The target is an IS110 family transposase from Clostridium.

Target sequence: MNNTLTTTLFIGIDVSSKSNYVVALDFFGNKLLSFDASNNLPGSEKIVANITSCLKENNFTHLTIAMESTSFYSWHIANTLATHDALLWLKPKIYCLNPRVICAYKKSFVDIDKTDPKDAFVIADFARVGKITSAPWKG

Starting minibinder: DADLFDLMSGSARRKFRRLQRKFQRLIKRLAKSDSDEPDVKEFKKLRKEFNKVYREFEKELKQ

In silico complex, binder last:
């Protein structure tokens, strides 16, 4: 029996040269993680540790990681997470999202709802709400 | 990967598929256009409608 998206953890990463901001949502929109990590090996291990800790208290079976396809740093962090031994059992899938679409989606919060969510939240919520619409990152 | 629709009621499934089609059309239109104001308002509407379907589905899973 295949599991549904209701047991998928959705992670949005706002990637930059120095650091990454990470937000994790469940299928129903509950925010489970929100933190920054340096853009290096210790930061990558911090991300893995936080995901792993989150899984101990929740019944997740799959992992979806989304980011904008904007830089070399996006490729590096995506590949690091997709190949990390601690995460392989979740069958991680990395999606690179169109920055123009994410910008418009963010405007629906900022311009319409008058809120100012972090970009990582917008990315995670886009992945969650509309189901992934971009091809998985292949490295 | 797993088909979400196997767990949804027929009503929720129909609503979700309609919203997915609208969402995909919006993404394609945005990729072609320089104007974004109508698309931003439509994203808000679709986001609200998706979350309503998800809450209905959540209730079904608990029964």
């Amino acid at each position: 029996m295949n599991n549904t998206l209701t047991t998928t953890l959705f992670i949005g990463i706002d990637v930059s040269s120095k650091s990454n901001y990470v937000v994790a949502l469940d299928f129903f929109g509950n925010k489970l993680l929100s933190f920054d990590a340096s853009n290096n090996l210790p930061g990558s291990e911090k991300i893995v540790a936080n995901i792993t800790s989150c899984l101990k208290e929740n019944n997740f079976t799959h992992l979806t990681i989304a980011m904008e396809s904007t830089s070399f740093y996006s490729w590096h962090i995506a590949n690091t997470l997709a190949t990390h031994d601690a995460l392989l059992w979740l069958k991680p899938k990395i999606y690179c999202l169109n920055p123009r679409v994410i910008c418009a989606y963010k405007k629906s919060f900022v311009d319409i709802d008058k809120t100012d969510p972090k970009d990582a939240f917008v990315i995670a919520d886009f992945a969650r709400v509309g189901k992934i619409t971009s091809a998985p990152w292949k490295g | 990967d797993a088909d979400l629709f196997d767990l949804m009621s027929g009503s929720a499934r129909r609503k979700f598929r309609r919203l997915q089609r609208k969402f995909q059309r919006l993404i394609k239109r945005l990729a072609k256009s320089d104007s974004d104001e109508p698309d931003v308002k439509e994203f808000k509407k679709l986001r609200k409608e998706f979350n309503k379907v998800y809450r209905e589905f959540e209730k079904e899973l608990k029964q």

Every structure and outcome here is a computed prediction, not an experimental measurement.

## Variant 1

Problem: Binder F16, in helix 1, has no steady contact. Binder Y54, in helix 2, touches target F27 and V129 and hydrogen-bonds to the backbone of R128 and V129. Is F16Y+Y54I predicted to hold the target as well as the start?

Solution: Yes, and even better, so it becomes the current lead. Y16 packs against target L5 and F27, and I54 against target F27 and F28. Covering this hydrophobic patch probably outweighs the lost hydrogen bonds, though neither replacement can be credited alone.

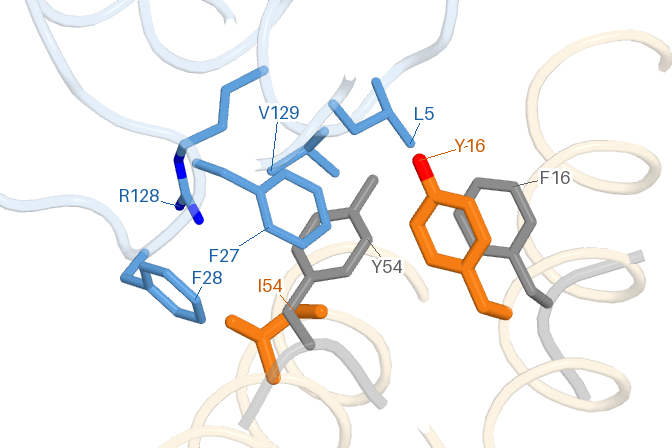
F16Y+Y54I near target L5, F27, F28, R128 and V129, with old side chains gray, new ones orange and target residues blue. These views use one predicted model apiece and draw its polar contacts as dashes; the discussion ignores those that don't recur across predictions.

## Variant 2

Problem: Binder R47, in helix 2, lies against target Y105 and F109 and hydrogen-bonds to the S108 backbone. If we make R47S, do we lose predicted affinity?

Solution: Yes, it falls sharply, and no reliable pose emerges. Serine is probably too short to replace either arginine's packing or its hydrogen bond.

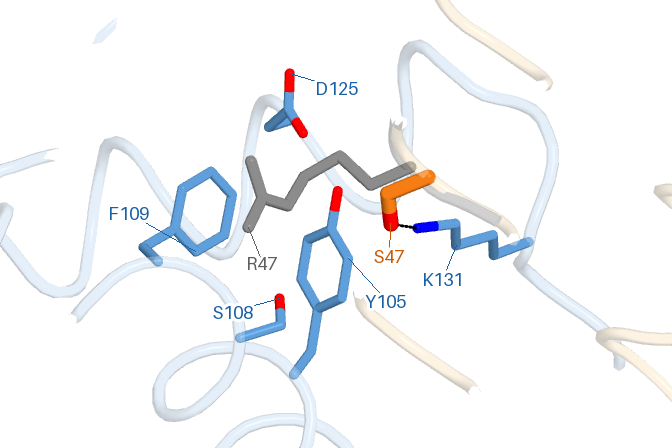
R47S beside target Y105, S108 and F109.

## Variant 3

Problem: Binder E58, late in helix 2, rests on target F28. Is E58Q predicted to outperform the current lead?

Solution: No, they perform alike, and the lead stays. Q58 keeps the contact, suggesting that the charge is dispensable.

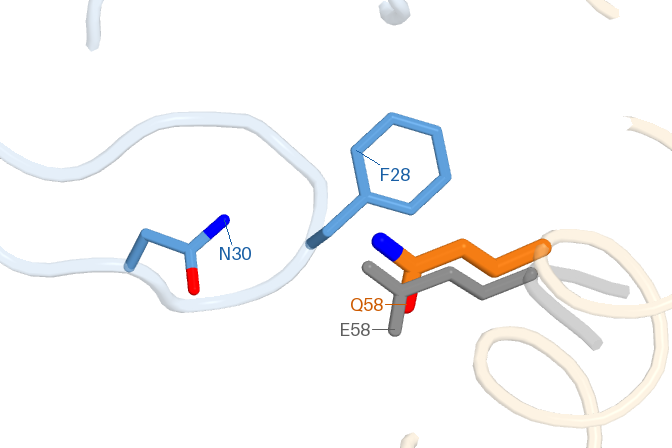
E58Q beside target F28 and N30.

## Variant 4

Problem: Binder L30, in helix 1, touches target V101 and A104. Does L30E hold on as well in the model?

Solution: Yes, about as well, and it is not adopted. E30 keeps both contacts and adds a salt bridge and backbone hydrogen bond with target R100. Binder D36 loses its salt bridge to target K107, which may offset the gain.

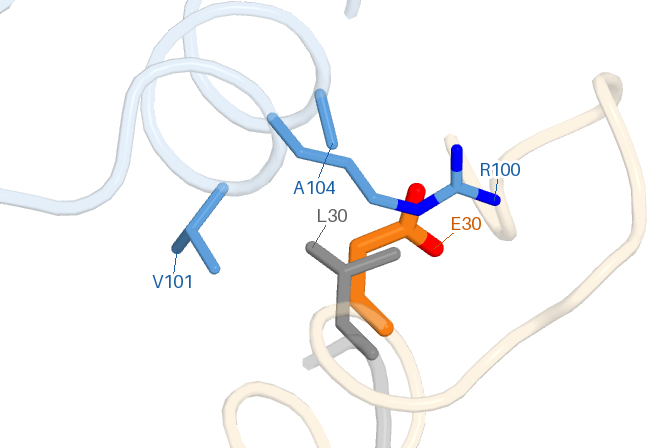
L30E beside target R100, V101 and A104.

## Variant 5

Problem: Binder R47 spans target Y105, S108 and F109. Does R47I cost predicted affinity?

Solution: Yes, a great deal. I47 touches only target Y105. Together with the serine result, this suggests that the site needs arginine's reach and polar tip, which hydrophobicity alone cannot replace.

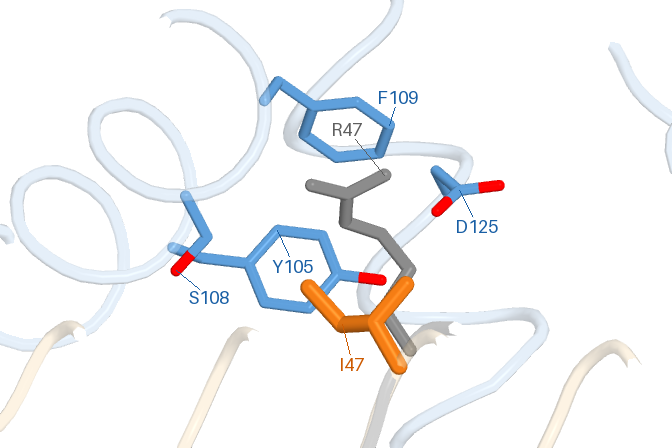
R47I beside target Y105, S108 and F109.

## Variant 6

Problem: Binder L30 sits against target V101 and A104. Is L30Y predicted to outperform the current lead?

Solution: No, it underperforms. Y30 also reaches target R100, but binder V40 loses target A104 and binder D36 loses target K107. The rigid ring may crowd a spot that accepts slimmer leucine or glutamate.

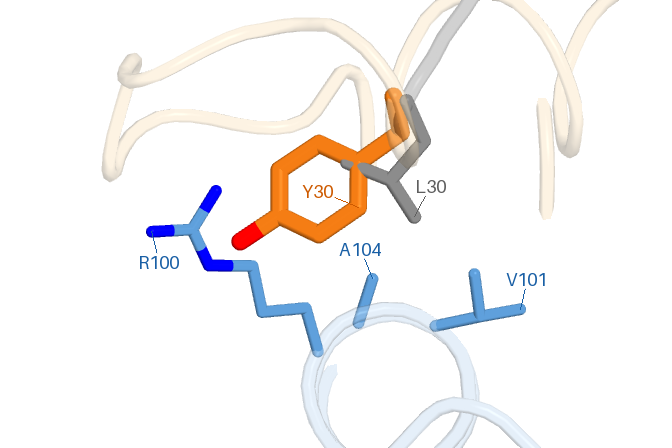
L30Y beside target R100, V101 and A104.

## Variant 7

Problem: Binder E58 and L61, near the end of helix 2, both touch target F28. Is E58D+L61F predicted to hold on as well as the lead?

Solution: No, it holds less well. D58 still meets target F28, while F61 has no steady contact. Losing leucine's fit is a plausible cause, but the shorter aspartate could also contribute.

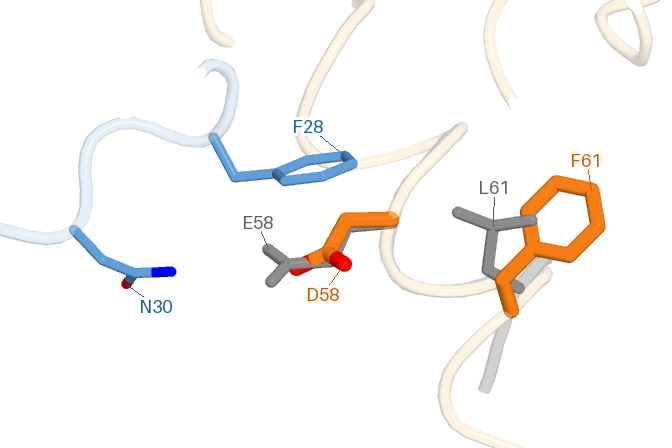
E58D+L61F near target F28 and N30.

## Variant 8

Problem: Binder D3, in the N-terminal loop, only grazes target T4 and T6. If we make D3S, do we lose predicted affinity?

Solution: No, affinity is roughly kept, and the lead is unchanged. S3 merely brushes target N3, so neither side chain appears to contribute much.

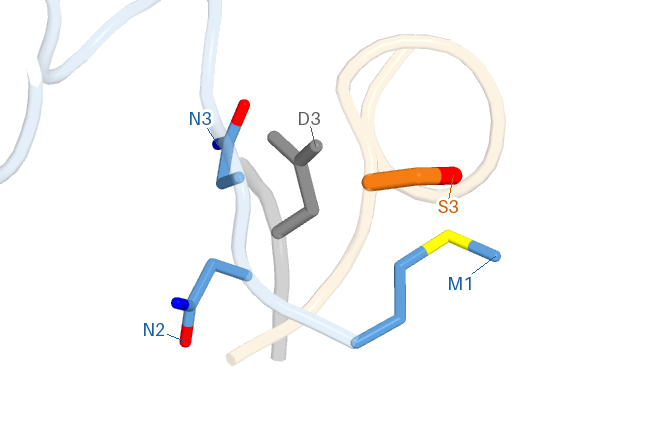
D3S near target M1, N2 and N3, with the old binder overlaid on the new pose.

## Variant 9

Problem: In helix 1, binder F23 touches target Y105, V129 and G130, and binder I27 touches target V101 and F126. Is F23Y+I27P predicted to outperform the lead?

Solution: No, it underperforms. Y23 loses target Y105, and P27 loses target F126. Proline tends to disrupt helices and tyrosine brings a hydroxyl to a largely nonpolar surface, so either could be responsible.

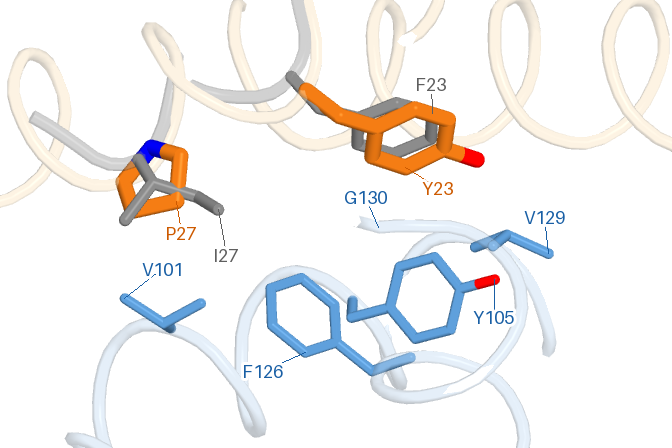
F23Y+I27P near target V101, Y105, F126, V129 and G130.

## Variant 10

Problem: Binder I27 contacts target V101 and F126, while binder F43, in helix 2, covers target A104 and Y105. Does I27V+F43S hold on as well in the model?

Solution: No, it holds far less well. V27 keeps both partners, but S43 only skims target S108. Removing the ring probably leaves a hydrophobic gap, although F43S is not tested alone.

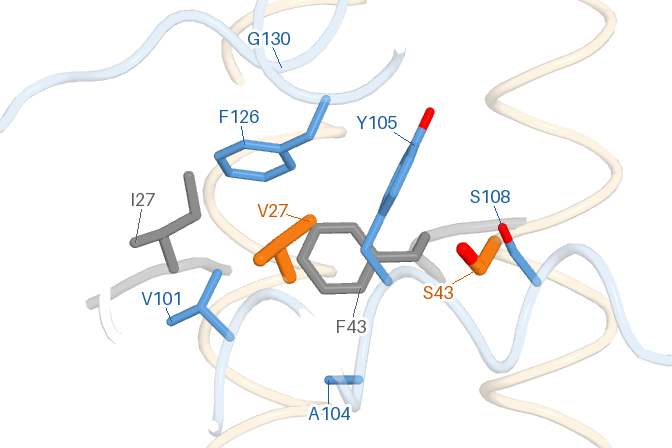
I27V+F43S near target V101, A104, Y105, S108 and F126.

## Variant 11

Problem: Binder Q24, in helix 1, packs against target K131 and T133, hydrogen-bonding to the former's backbone and to the latter. Binder E58 touches target F28. Does Q24H+E58K cost predicted affinity?

Solution: Yes, it falls. H24 retains only packing with target T133, while K58 stays on target F28. The lost hydrogen bonds are a likely cause, though the charge reversal may matter too.

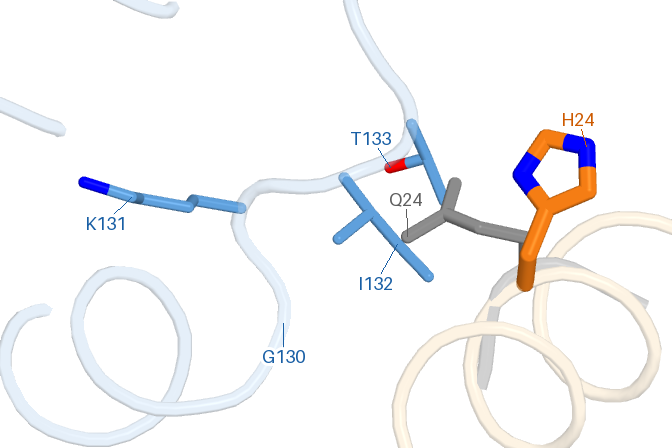
Q24H beside target G130, K131, I132 and T133.

## Variant 12

Problem: In helix 1, binder Q20 lightly touches target K131, and binder F23 meets target Y105, V129 and G130. Is Q20F+F23Y predicted to outperform the lead?

Solution: No, it underperforms. F20 packs against target K131, and Y23 gains packing and a hydrogen bond to the backbone at target F126. Y23 again loses target Y105, which the new contacts may not repay.

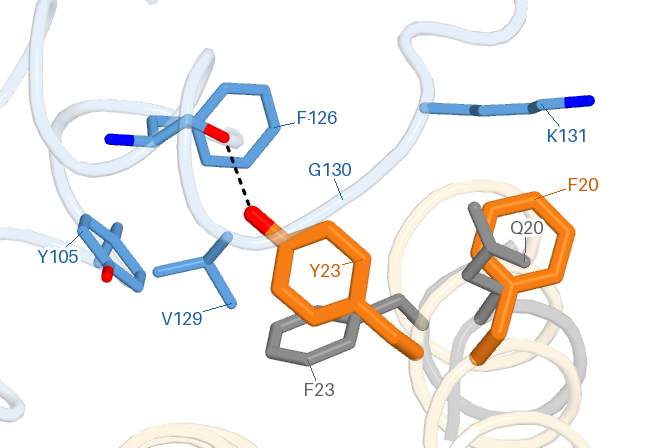
Q20F+F23Y near target Y105, F126, V129, G130 and K131.

## Variant 13

Problem: Binder E58 leans on target F28. Is E58H predicted to hold on as well as before?

Solution: Yes, about as well, and the lead stays. Like glutamine, histidine preserves the contact, so this position seems fairly tolerant.

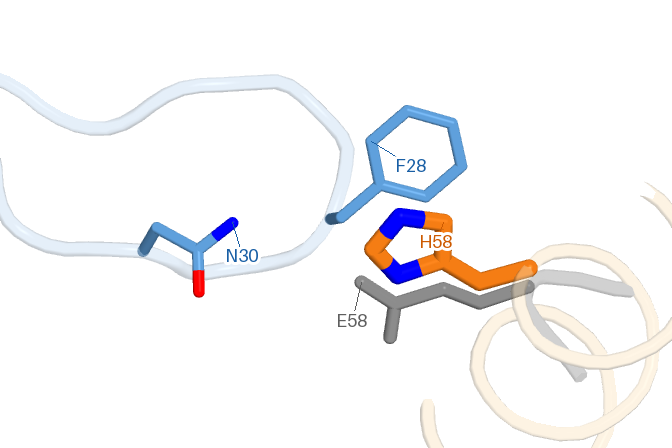
E58H beside target F28 and N30.

## Variant 14

Problem: Binder D3 grazes target T4 and T6, and binder S35, in the loop between the helices, has no steady contact. Does D3P+S35D cost predicted affinity?

Solution: No, affinity is roughly kept, and the pair is not adopted. Neither new residue engages the target steadily, which may explain the indifference.

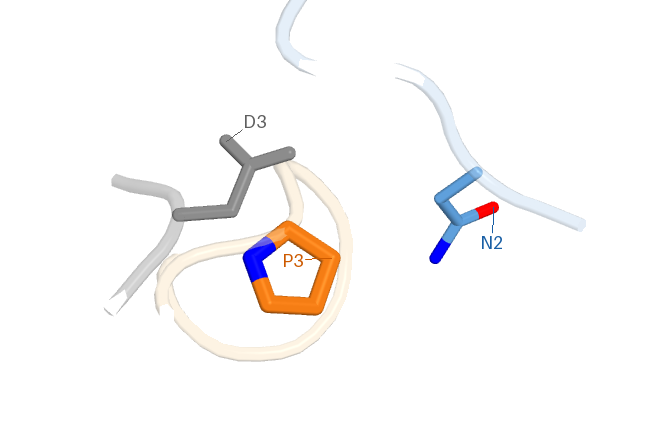
D3P near target N2, with the old binder overlaid on the new pose.

## Variant 15

Problem: Binder P38, at the start of helix 2, has no steady target contact. Is P38A predicted to outperform the lead?

Solution: Yes, it outperforms and becomes the current lead. A38 makes no steady contact either, and nearby contacts disappear, including the salt bridge from binder D36 to target K107. The contacts do not explain the gain; altered backbone geometry is one possibility.

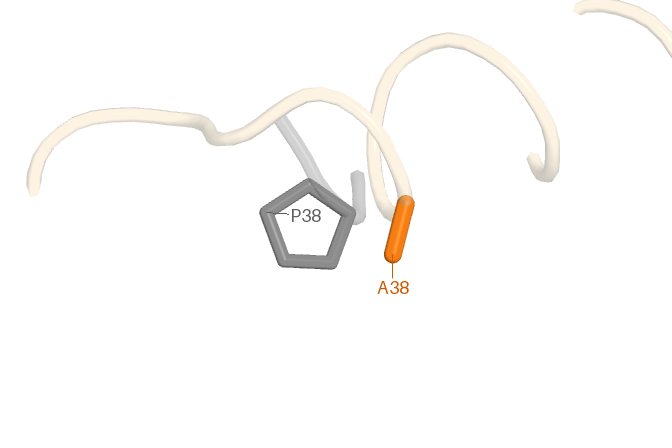
P38A, with no target residue close enough to draw.

## Variant 16

Problem: Binder F23 touches target Y105, V129 and G130, and binder E58 touches target F28. Does F23Y+E58L hold on as well as the new lead in the model?

Solution: No, it holds less well. L58 keeps target F28, while Y23 once more loses target Y105. Three weaker variants share F23Y and this loss, making tyrosine the likely liability, although it never appears alone.

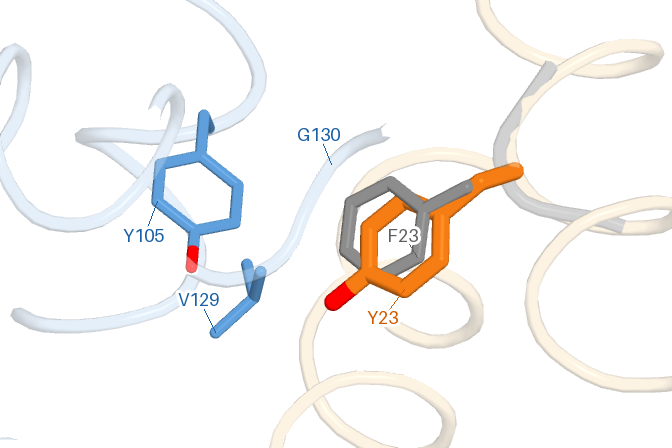
F23Y beside target Y105, V129 and G130.

## Variant 17

Problem: Binder D36, between the helices, now has no steady contact. If we make D36F, do we lose predicted affinity?

Solution: Yes, it falls steeply. F36 packs against target R100, C103, A104 and K107, but binder D34 loses its salt bridge to target R100. The ring may distort the loop, and it removes a negative charge near two positive target residues.

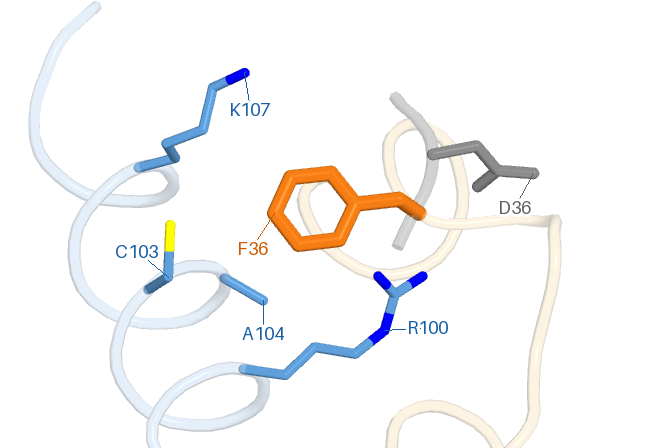
D36F beside target R100, C103, A104 and K107.

## Variant 18

Problem: In the N-terminal loop, binder L4 touches target T6, while binder D6 has no steady contact. Is L4D+D6V predicted to outperform the lead?

Solution: Yes, it outperforms and becomes the current lead. D4 packs against target L5 and forms a salt bridge with target K131, while V6 packs against target N3. Both make backbone hydrogen bonds with target N3, and binder D3 pairs backbones with target T4. Together, the replacements probably anchor the loop.

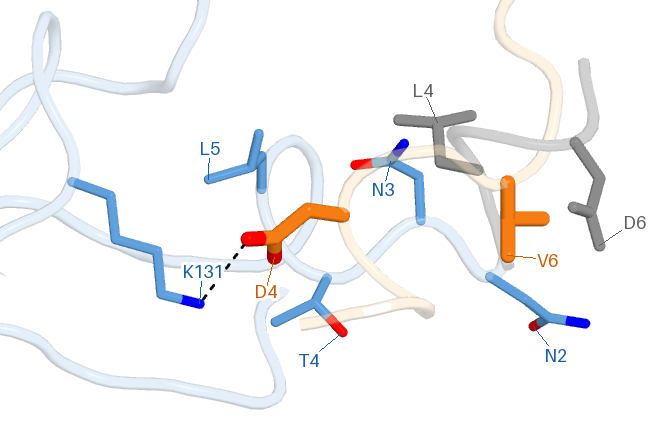
L4D+D6V near target N3, T4, L5 and K131, with the old binder overlaid on the new pose.

## Variant 19

Problem: Binder D36 still lacks a steady contact. On this lead, is D36F predicted to hold on as well as before?

Solution: No, it holds far less well. F36 meets the same four target residues, and the binder's N-terminal hydrogen bonds to target N3 and T4 vanish. The repeated drop suggests that this loop suits aspartate better than a bulky ring.

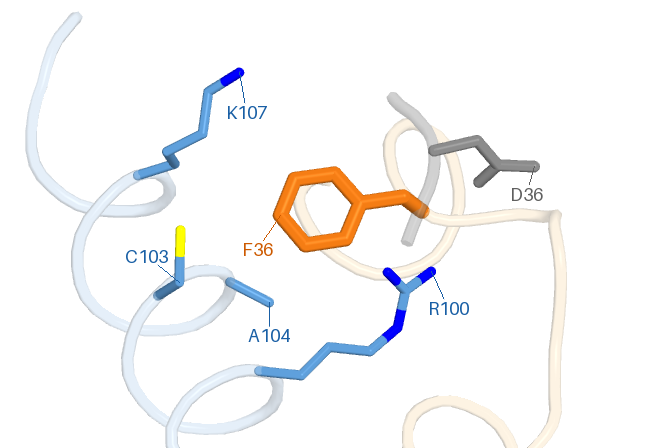
D36F on the updated lead, beside target R100, C103, A104 and K107.

## What the predictions favor

The best design carries L4D+D6V+F16Y+P38A+Y54I. It has a confidently modelled interface and is predicted to bind far better than the start.

Final sequence: DADDFVLMSGSARRKYRRLQRKFQRLIKRLAKSDSDEADVKEFKKLRKEFNKVIREFEKELKQ

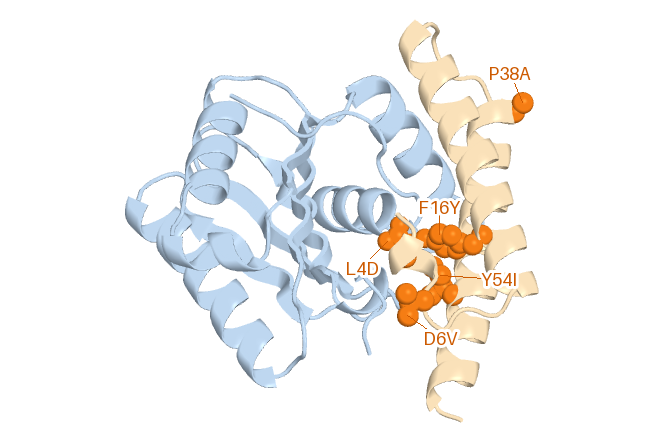
The final complex, with the target pale blue, the binder pale orange and changed side chains as orange spheres.

The predictions favor a hydrophobic center, with binder F23, I27 and F43 covering target V101, A104, Y105 and F126. Binder Y16, I54, F57 and L61 cover a second patch around target F27 and F28.

Among the polar contacts, the clearest preference is for arginine at binder position 47, long enough to pack against target Y105 and F109 while hydrogen-bonding to S108. The predictions also favor glutamine at binder 24, bonding to target K131 and T133, and the D4 and V6 pair that ties the binder's loop to target N3 and K131. Alanine is preferred to proline at binder 38, while positions 3 and 58 allow some variety.

They disfavor serine or isoleucine at binder 47 and the aromatic rings tried at 30 and 36, despite the contacts those rings add. Evidence from paired replacements also cautions against tyrosine at 23, histidine at 24, proline at 27, serine at 43 and phenylalanine at 61.